# Refining a minibinder against an Arc family protein

The target is an Arc family DNA-binding protein from Stenotrophomonas, possibly one domain of it: MAKKTETRPATASINPFGLRMQPELRERLEASAALSGRSLNAEIVQRLEASFGHNKRTAFELLRRTIEVVTSTEASLQRMRSDIESYQSGDKAPLAWLTAPGQPQEDKKVLDAARQVLDLIEKDLVKARSFVPVLIEATKSGGPVPEEIYSFLAQA

The starting binder, our first template: MKISKRIFKYALKVVLNLYKDWVDENAPGEEEEDKALKSFKNVLKNLLDYFGDHNEDFVDISLEKLEELEEFLEKKRKKK

Modelled complex:
């Protein structure tokens, strides 16, 4: 596996700029560069380029998860609507979990509580749907995924 | 049908508030409060069955809400 590779790194012809970093980080980068046989500059550039590739893969996985959340939330919304309709028609079994404490609540209280749950499901659906175009763009660009999306999916 | 932990927590919060409202409206004694705790545990079981998921995370969330109700009842007893 002997291979002569001609590389044309653009960095030799590029005007440098200063980058401040904590001494501990610089030491870590210098040690890594030495182990890999690269200059400090090459080590930093490689890590930055890899970060964009990692971000694309991460965004794609988050996109897949978000689509699953949208689908399951849509199903929950339809089920909740159906259960409310069943309750109004006299079939109270699907919403029995809203009756407390072991006695029937007034129908108005049960339906109001069911509506609160429905409203929360609707808000979650709107939010999940709003993340899809953000994640599509991050998948294409390798740009960062907003922390709000990570927090939302952790609770999915 | 799969449901998110967030929606499950919302449903439990709504149920917990129904129990707290019942306590506030009816000022029950300790015997009725103990019956309410039993009833709440049964509701938690039914809710887990309703959403079809008995995984550890949903059980843990359910136990957290049970602890909240127990703490609420303890505070009410101290004010009596």
């Amino acid at each position: 596996m002997a291979k002569k590779t001609e590389t044309r790194p653009a960095t030799a012809s590029i005007n440098p700029f200063g980058l401040r970093m904590q001494p501990e980080l610089r030491e870590r980068l210098e040690a890594s560069a030495a182990l890999s046989g690269r200059s400090l500059n090459a080590e930093i550039v490689q890590r930055l380029e890899a970060s964009f590739g990692h971000n694309k893969r991460t965004a794609f996985e988050l996109l897949r998860r978000t689509i699953e959340v949208v689908t399951s939330t849509e199903a929950s919304l339809q089920r909740m609507r159906s259960d409310i309709e069943s309750y109004q028609s006299g079939d109270k079994a699907p919403l029995a979990w809203l009756t407390a404490p072991g006695q029937p609540q007034e129908d108005k209280k049960v339906l109001d509580a069911a509506r609160q749950v429905l409203d929360l499901i609707e808000k979650d659906l709107v939010k999940a749907r709003s993340f899809v175009p953000v994640l599509i763009e991050a998948t294409k660009s390798g740009g960062p995924v907003p922390e709000e999306i990570y927090s939302f999916l952790a609770q999915a | 049908m799969k449901i998110s932990k967030r929606i499950f927590k919302y449903a439990l919060k709504v149920v917990l508030n129904l129990y707290k409202d019942w306590v506030d409206e009816n000022a029950p004694g300790e015997e009725e409060e103990d019956k309410a705790l039993k009833s709440f545990k049964n509701v938690l079981k039914n809710l887990l069955d309703y959403f079809g998921d008995h995984n550890e995370d949903f059980v843990d969330i359910s136990l957290e809400k049970l602890e909240e109700l127990e703490e609420f009842l303890e505070k009410k007893r101290k004010k009596k």

All structures and binding effects here are computed estimates that experiments would need to confirm.

## K5R, R6F and Y50W

Binder K5 touches target Q155, R6 forms a salt bridge with target D124, and Y50 hydrogen-bonds to target R79 and D83. What would you expect from K5R, R6F and Y50W?

Expect weaker binding, so the template stays. No reliable pose emerges, though losing the salt bridge may contribute.

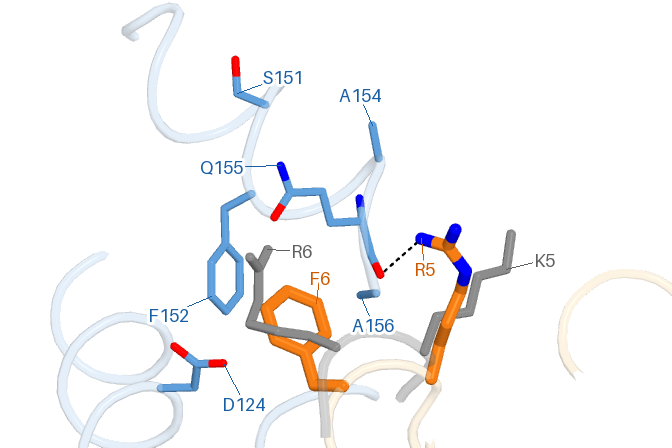
R6F and K5R near target D124, F152 and Q155, with old side chains gray, new ones orange and target residues blue. The close-ups each come from a single predicted structure, whose polar contacts are dashed; the text counts only contacts that most of the models share.

## K9Y and Y19L

Binder K9 hydrogen-bonds to target Q155, and Y19 rests on target P101. K9Y and Y19L: keep or toss?

Either, as predicted binding is about the same; the template stays. Neither new residue holds a contact, but binder K5 gains a possibly compensating hydrogen bond to target A154's backbone.

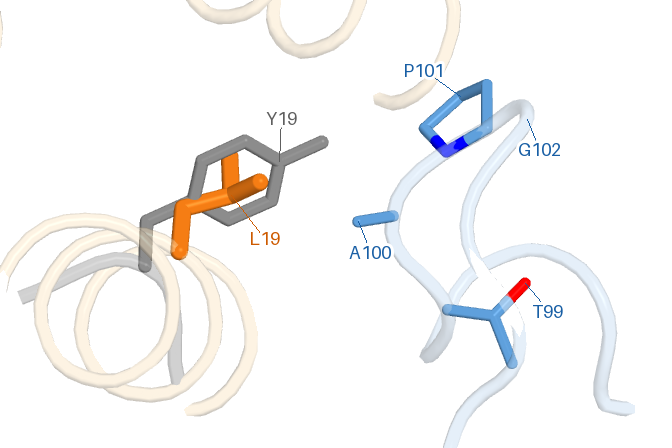
Y19L near target A100 and P101.

## A11S, Y19F and L47F

Binder A11 and L47 touch target W97, and Y19 meets target P101. Do A11S, Y19F and L47F help, hurt or neither?

Neither, by prediction, so none is kept. Binder S11 now meets target V117, F19 meets target A100, and F47 stays on target W97. Contacts move without evident gain.

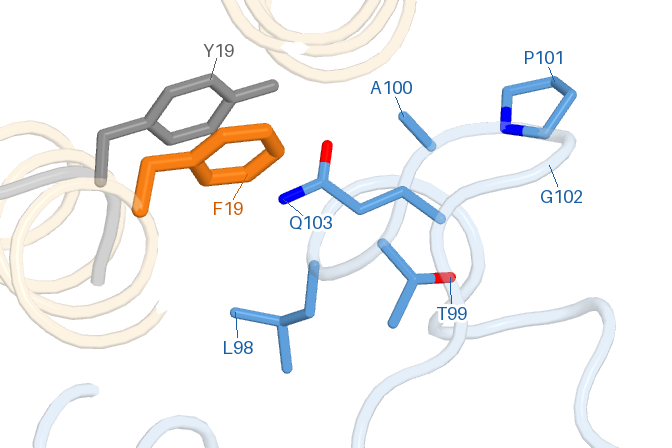
Y19F near target A100 and P101.

## A11I and L18F

Binder A11 lies against target W97, and L18 against target L98 and A113. What would you expect from A11I and L18F in this first helix?

Expect much stronger binding; this variant becomes the template. Binder I11 spans target W97 and V117, F18 meets target Q105, and S4 gains a hydrogen bond to target D124. Larger nonpolar side chains probably fill the interface better, though neither replacement is tested alone.

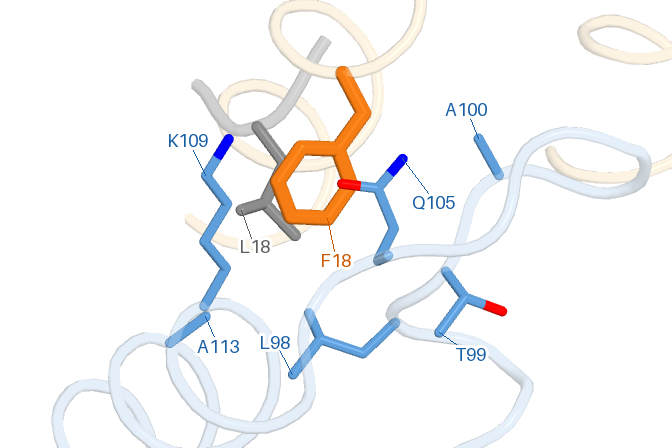
L18F near target L98, Q105 and A113.

## R6M, Y10L and W22T

Binder R6 pairs with target D124, Y10 covers target Q116, V117 and L120, and W22 hydrogen-bonds to target Q103. R6M, Y10L and W22T: keep or toss?

Toss; predicted binding worsens sharply. The binder cannot be placed reliably, perhaps because a charge pair and aromatic packing vanish together.

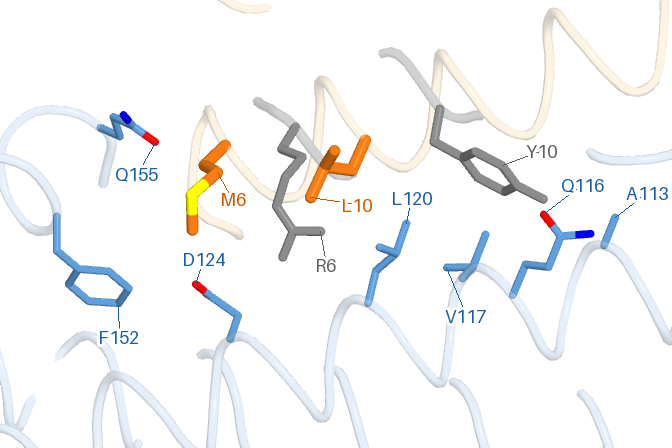
Y10L and R6M near target V117, L120 and D124.

## K13E and L47F

Binder K13 has no lasting contact, while L47, in the second helix, touches target W97. How would you rate K13E with L47F?

The pair hurts predicted binding and is dropped. Binder E13 remains unengaged and F47 still touches target W97, so the contacts leave the loss unexplained.

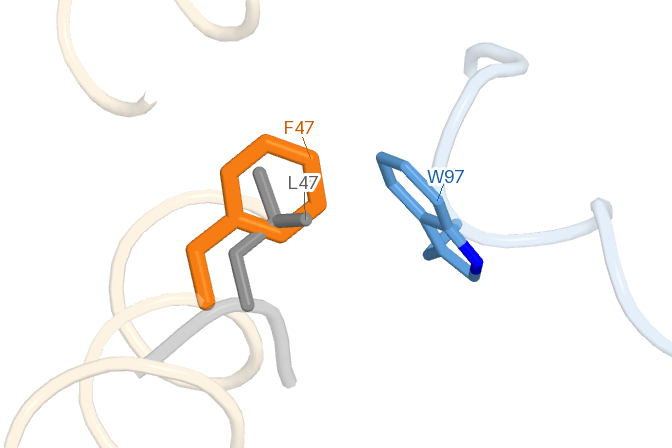
L47F beside target W97.

## Y10Q and Y19F

Binder Y10 lies across target Q116, V117 and L120, and Y19 touches target A100. What should Y10Q and Y19F do?

Expect much weaker binding; the template stays. Glutamine gives up a ring and phenylalanine a hydroxyl, but without a dependable pose the cause remains open.

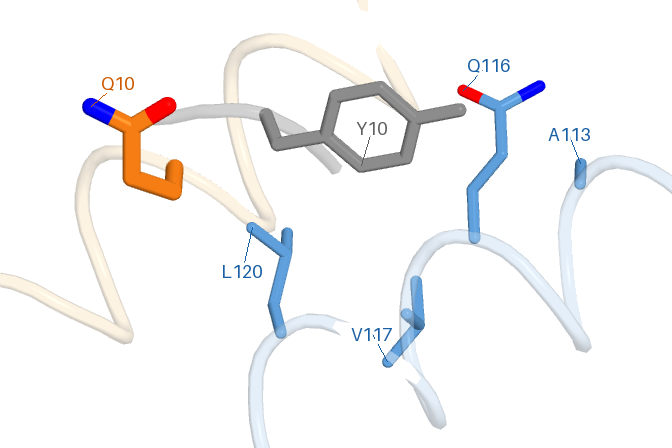
Y10Q near target Q116, V117 and L120.

## K5T, I11W and Y50V

Binder K5 hydrogen-bonds to target A154 and Q155, I11 touches target W97 and V117, and Y50 meets target R79 and W97. K5T, I11W and Y50V: keep or toss?

Toss; modelled binding falls steeply. Binder W11 adds a hydrogen bond to target W97's backbone, but V50 disengages, and binder Y19 and W22 lose packing. Tryptophan may be too bulky to let the helix settle.

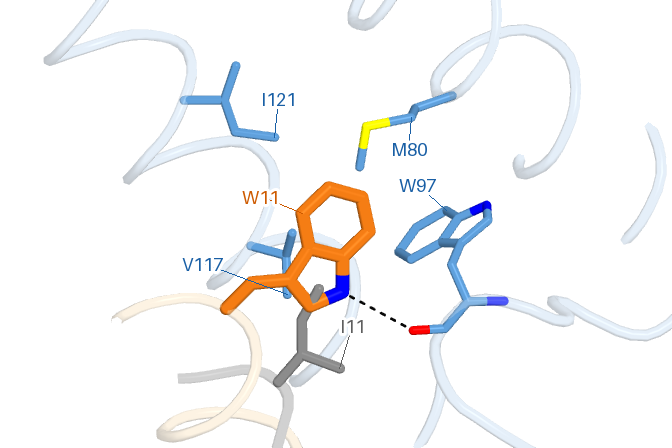
I11W near target W97 and V117.

## V15Y, L47V and Y50N

Binder V15 grazes target W97, while binder L47 and Y50 press against it, Y50 also bonding to target R79. Do V15Y, L47V and Y50N help, hurt or neither?

They hurt predicted binding badly and are discarded. No trustworthy pose results; the nonpolar cover around target W97 may be disrupted.

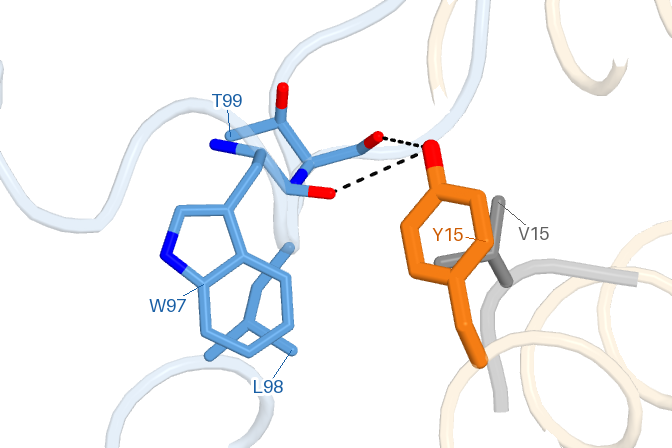
V15Y near target W97, L98 and T99.

## I7T, Y10Q and F58E

Binder I7 touches target L120 and I121, Y10 covers target Q116, V117 and L120, and F58 has no stable contact. What would you expect from I7T, Y10Q and F58E?

Expect stronger binding; this variant becomes the template. The pose shifts, and binder T7 hydrogen-bonds to target D124. Binder T7 and Q10 both touch target L120, binder I11 reaches target I121, and E58 stays unengaged.

Threonine plausibly suits this boundary, offering a hydroxyl to the acid and a methyl to the leucine. Y10Q also appears in an earlier losing variant, so the accompanying replacements seem to matter.

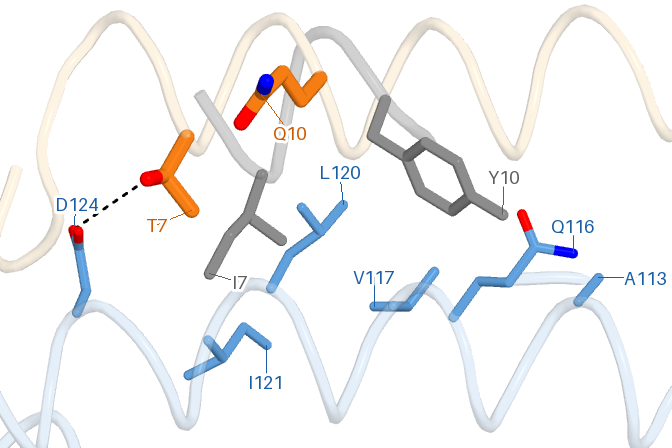
I7T and Y10Q near target L120, I121 and D124.

## N46D, Y50F and F51Q

Binder N46 hydrogen-bonds to target A96's backbone, Y50 bonds to target D83, and F51 rests on target M80 and I121. N46D, Y50F and F51Q: keep or toss?

Toss; computed binding is far weaker. With no reliable pose, we can only suspect the lost hydrogen-bond donors or a polar glutamine facing nonpolar partners.

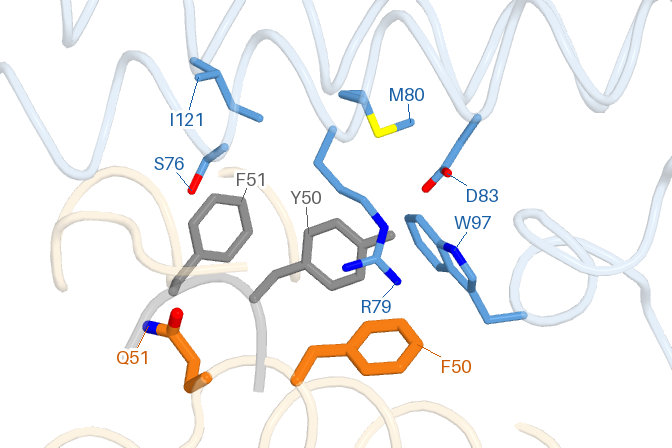
Y50F and F51Q near target M80, D83 and I121.

## V23L, E25Q and Y50I

Binder V23 holds no contact, E25 forms a salt bridge with target K109, and Y50 meets target R79, M80, D83 and W97. How would you rate V23L, E25Q and Y50I?

They help predicted binding and enter the template. Binder Q25 lies against target K109, I50 keeps only target W97, and L23 remains unengaged. The old polar bonds appear dispensable here, though the contacts do not explain the gain.

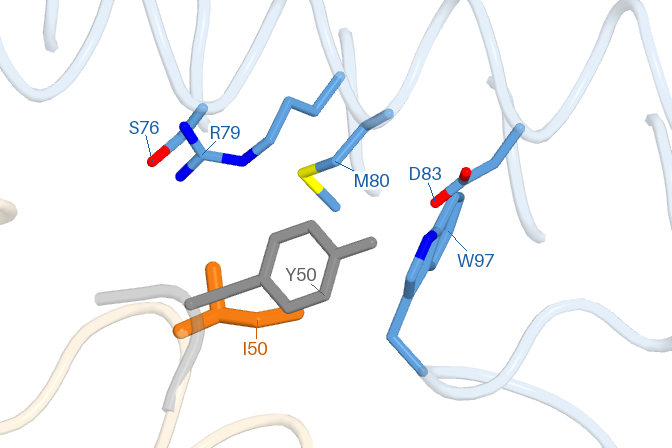
Y50I near target R79, D83 and W97.

## K5I, W22N and F51I

Binder K5 and W22 hydrogen-bond to the target backbone at Q155 and P104 respectively, and binder F51 touches target M80 and I121. What should K5I, W22N and F51I do?

Expect much weaker binding; the template stays. Placement becomes uncertain, possibly because widely separated footholds weaken at once.

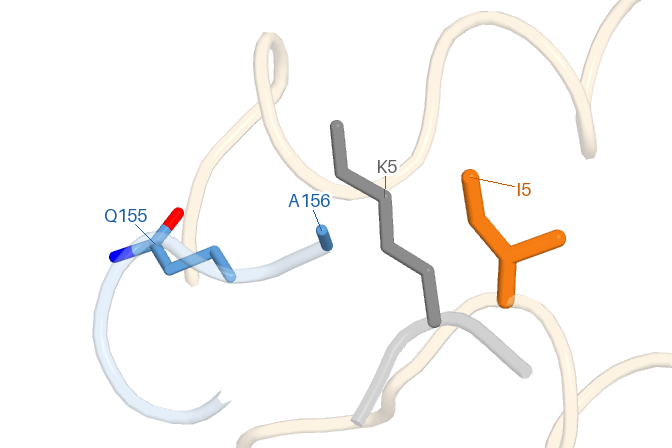
K5I near target Q155 and A156, with the variant laid onto the template's pose.

## L47F and D53N

Binder L47 touches target W97, while the binder's loop residue D53 has no lasting partner. L47F and D53N: keep or toss?

Toss; predicted binding drops greatly. Binder F47 retains target W97 and N53 stays free, but Y19 loses its hydrogen bond to target L98's backbone. The larger ring may nudge the helices out of position.

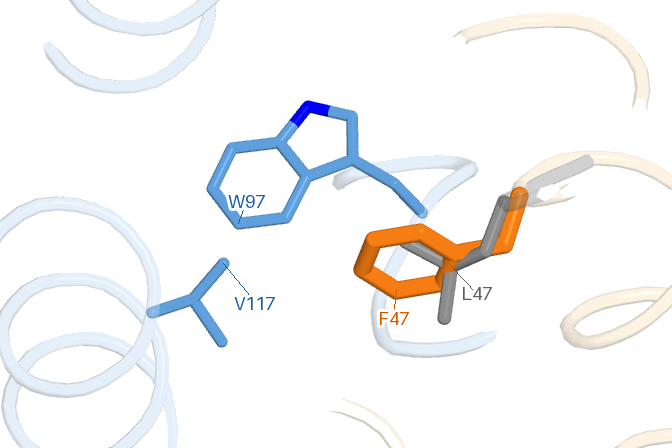
L47F near target W97 and V117.

## K2H, Q10M and I11T

Binder K2 meets target S72 and T73, Q10 meets target L120, and I11 spans target V117, L120 and I121. Do K2H, Q10M and I11T help, hurt or neither?

They hurt modelled binding and are dropped. Binder H2 and M10 preserve their contacts, whereas T11 retains only target V117. Reduced nonpolar packing there is a likely, though unisolated, cause.

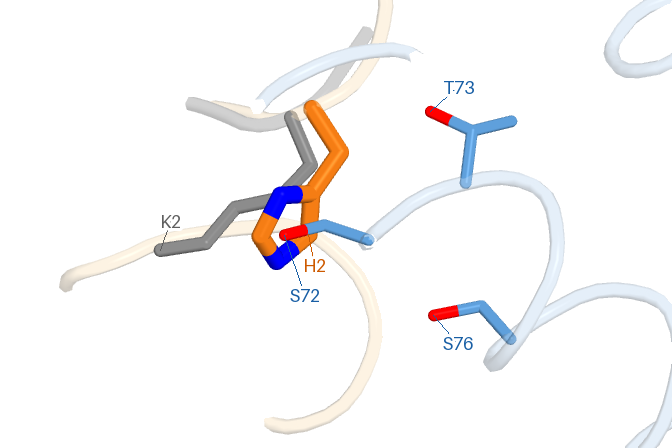
K2H near target S72, T73 and S76.

## Q10D, F51Y and N55E

Binder Q10 touches target L120, F51 touches target M80 and I121, and N55 is unengaged. What would you expect from Q10D, F51Y and N55E?

Expect far weaker binding; the template stays. No dependable pose appears, but placing a charge or hydroxyl against nonpolar residues may be costly.

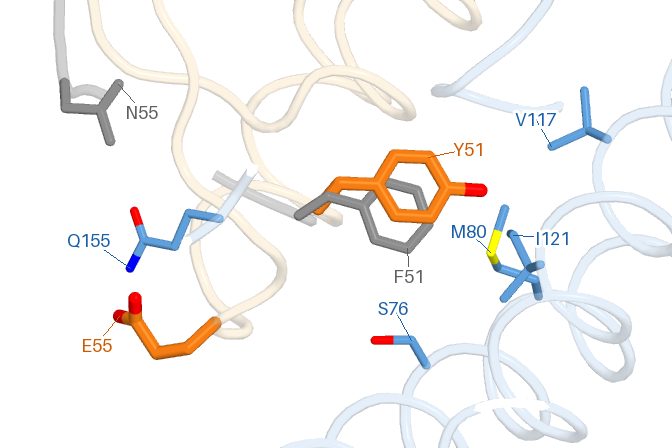
F51Y and N55E with target M80, I121 and Q155, the variant laid onto the template's pose.

## G29S and L47F

Binder G29 sits in a loop without steady contact, and L47 touches target W97. G29S and L47F: keep or toss?

Toss; computed binding worsens greatly. Binder S29 stays free and F47 adds target V117, but N46 and I50 lose their packing against target A96 and W97. L47F appears harmless only alongside the binder's small S11, so crowding in templates with I11 is plausible.

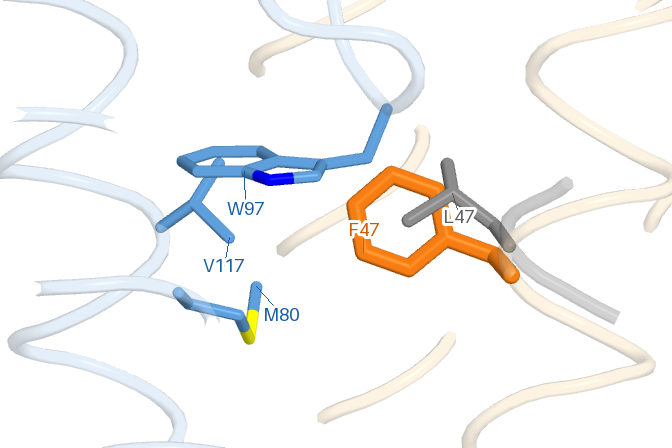
L47F near target M80, W97 and V117.

## M1K, I11W and V14E

Binder M1 brushes target Q155, I11 spans target V117, L120 and I121, and V14 meets target A113, Q116 and V117. How would you rate M1K, I11W and V14E?

They hurt predicted binding severely and are discarded. The pose is unresolved; extra bulk and a buried charge probably suit this largely nonpolar surface poorly.

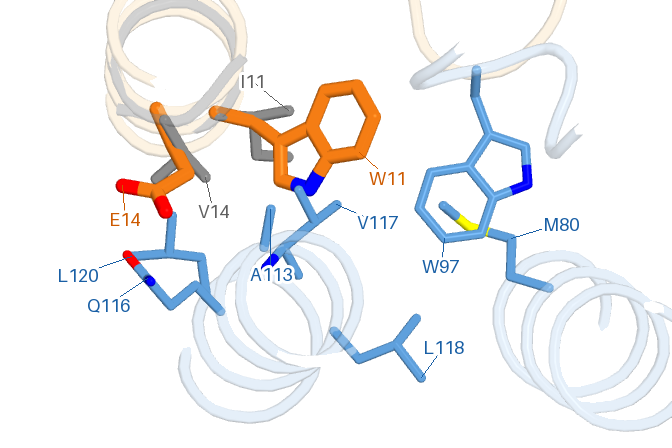
I11W and V14E near target A113, V117 and L120, with the variant laid onto the template's pose.

## K5N and N46A

Binder K5 and N46 hydrogen-bond to the target backbone at Q155 and A96 respectively. What should K5N and N46A do?

Expect roughly unchanged binding; the template stays. Both new residues merely graze the target, while binder W22 gains target Q103. The lost bonds seem to contribute little.

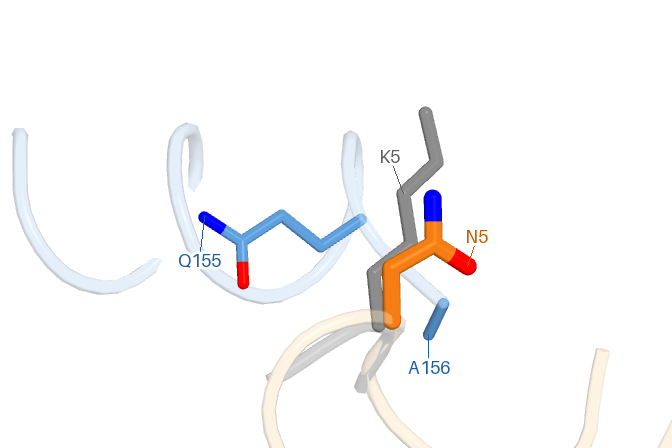
K5N near target Q155 and A156.

## The resulting binder

The best design carries I7T, Y10Q, A11I, L18F, V23L, E25Q, Y50I and F58E. Its interface is confidently modelled, and its predicted binding is far better than the starting binder's.

Its sequence: MKISKRTFKQILKVVLNFYKDWLDQNAPGEEEEDKALKSFKNVLKNLLDIFGDHNEDEVDISLEKLEELEEFLEKKRKKK

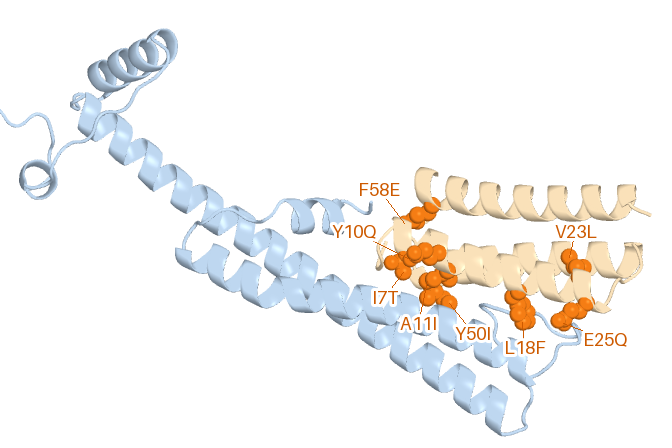
The final complex, with the target pale blue, the binder pale orange and changed side chains as orange spheres.

## What this target wants

The predictions favor a nonpolar face on the binder's first helix: medium-sized I11 and V14 against the target helix from A113 to I121, and aromatic F18 among target L98, Q105 and V110. Around it, binder S4 and T7 offer hydroxyls to target D124, while binder Y19 and W22 hydrogen-bond to the target's loop backbone.

On the binder's second helix, they favor aliphatic L47 and I50 against target W97, and a nonpolar ring, F51, against target M80 and I121.

Because replacements come in groups, single-position lessons remain inferences. Still, the predictions argue against tryptophan or threonine at binder position 11, acids at 10 and 14, polar groups at 51, and phenylalanine at 47 once I11 is present.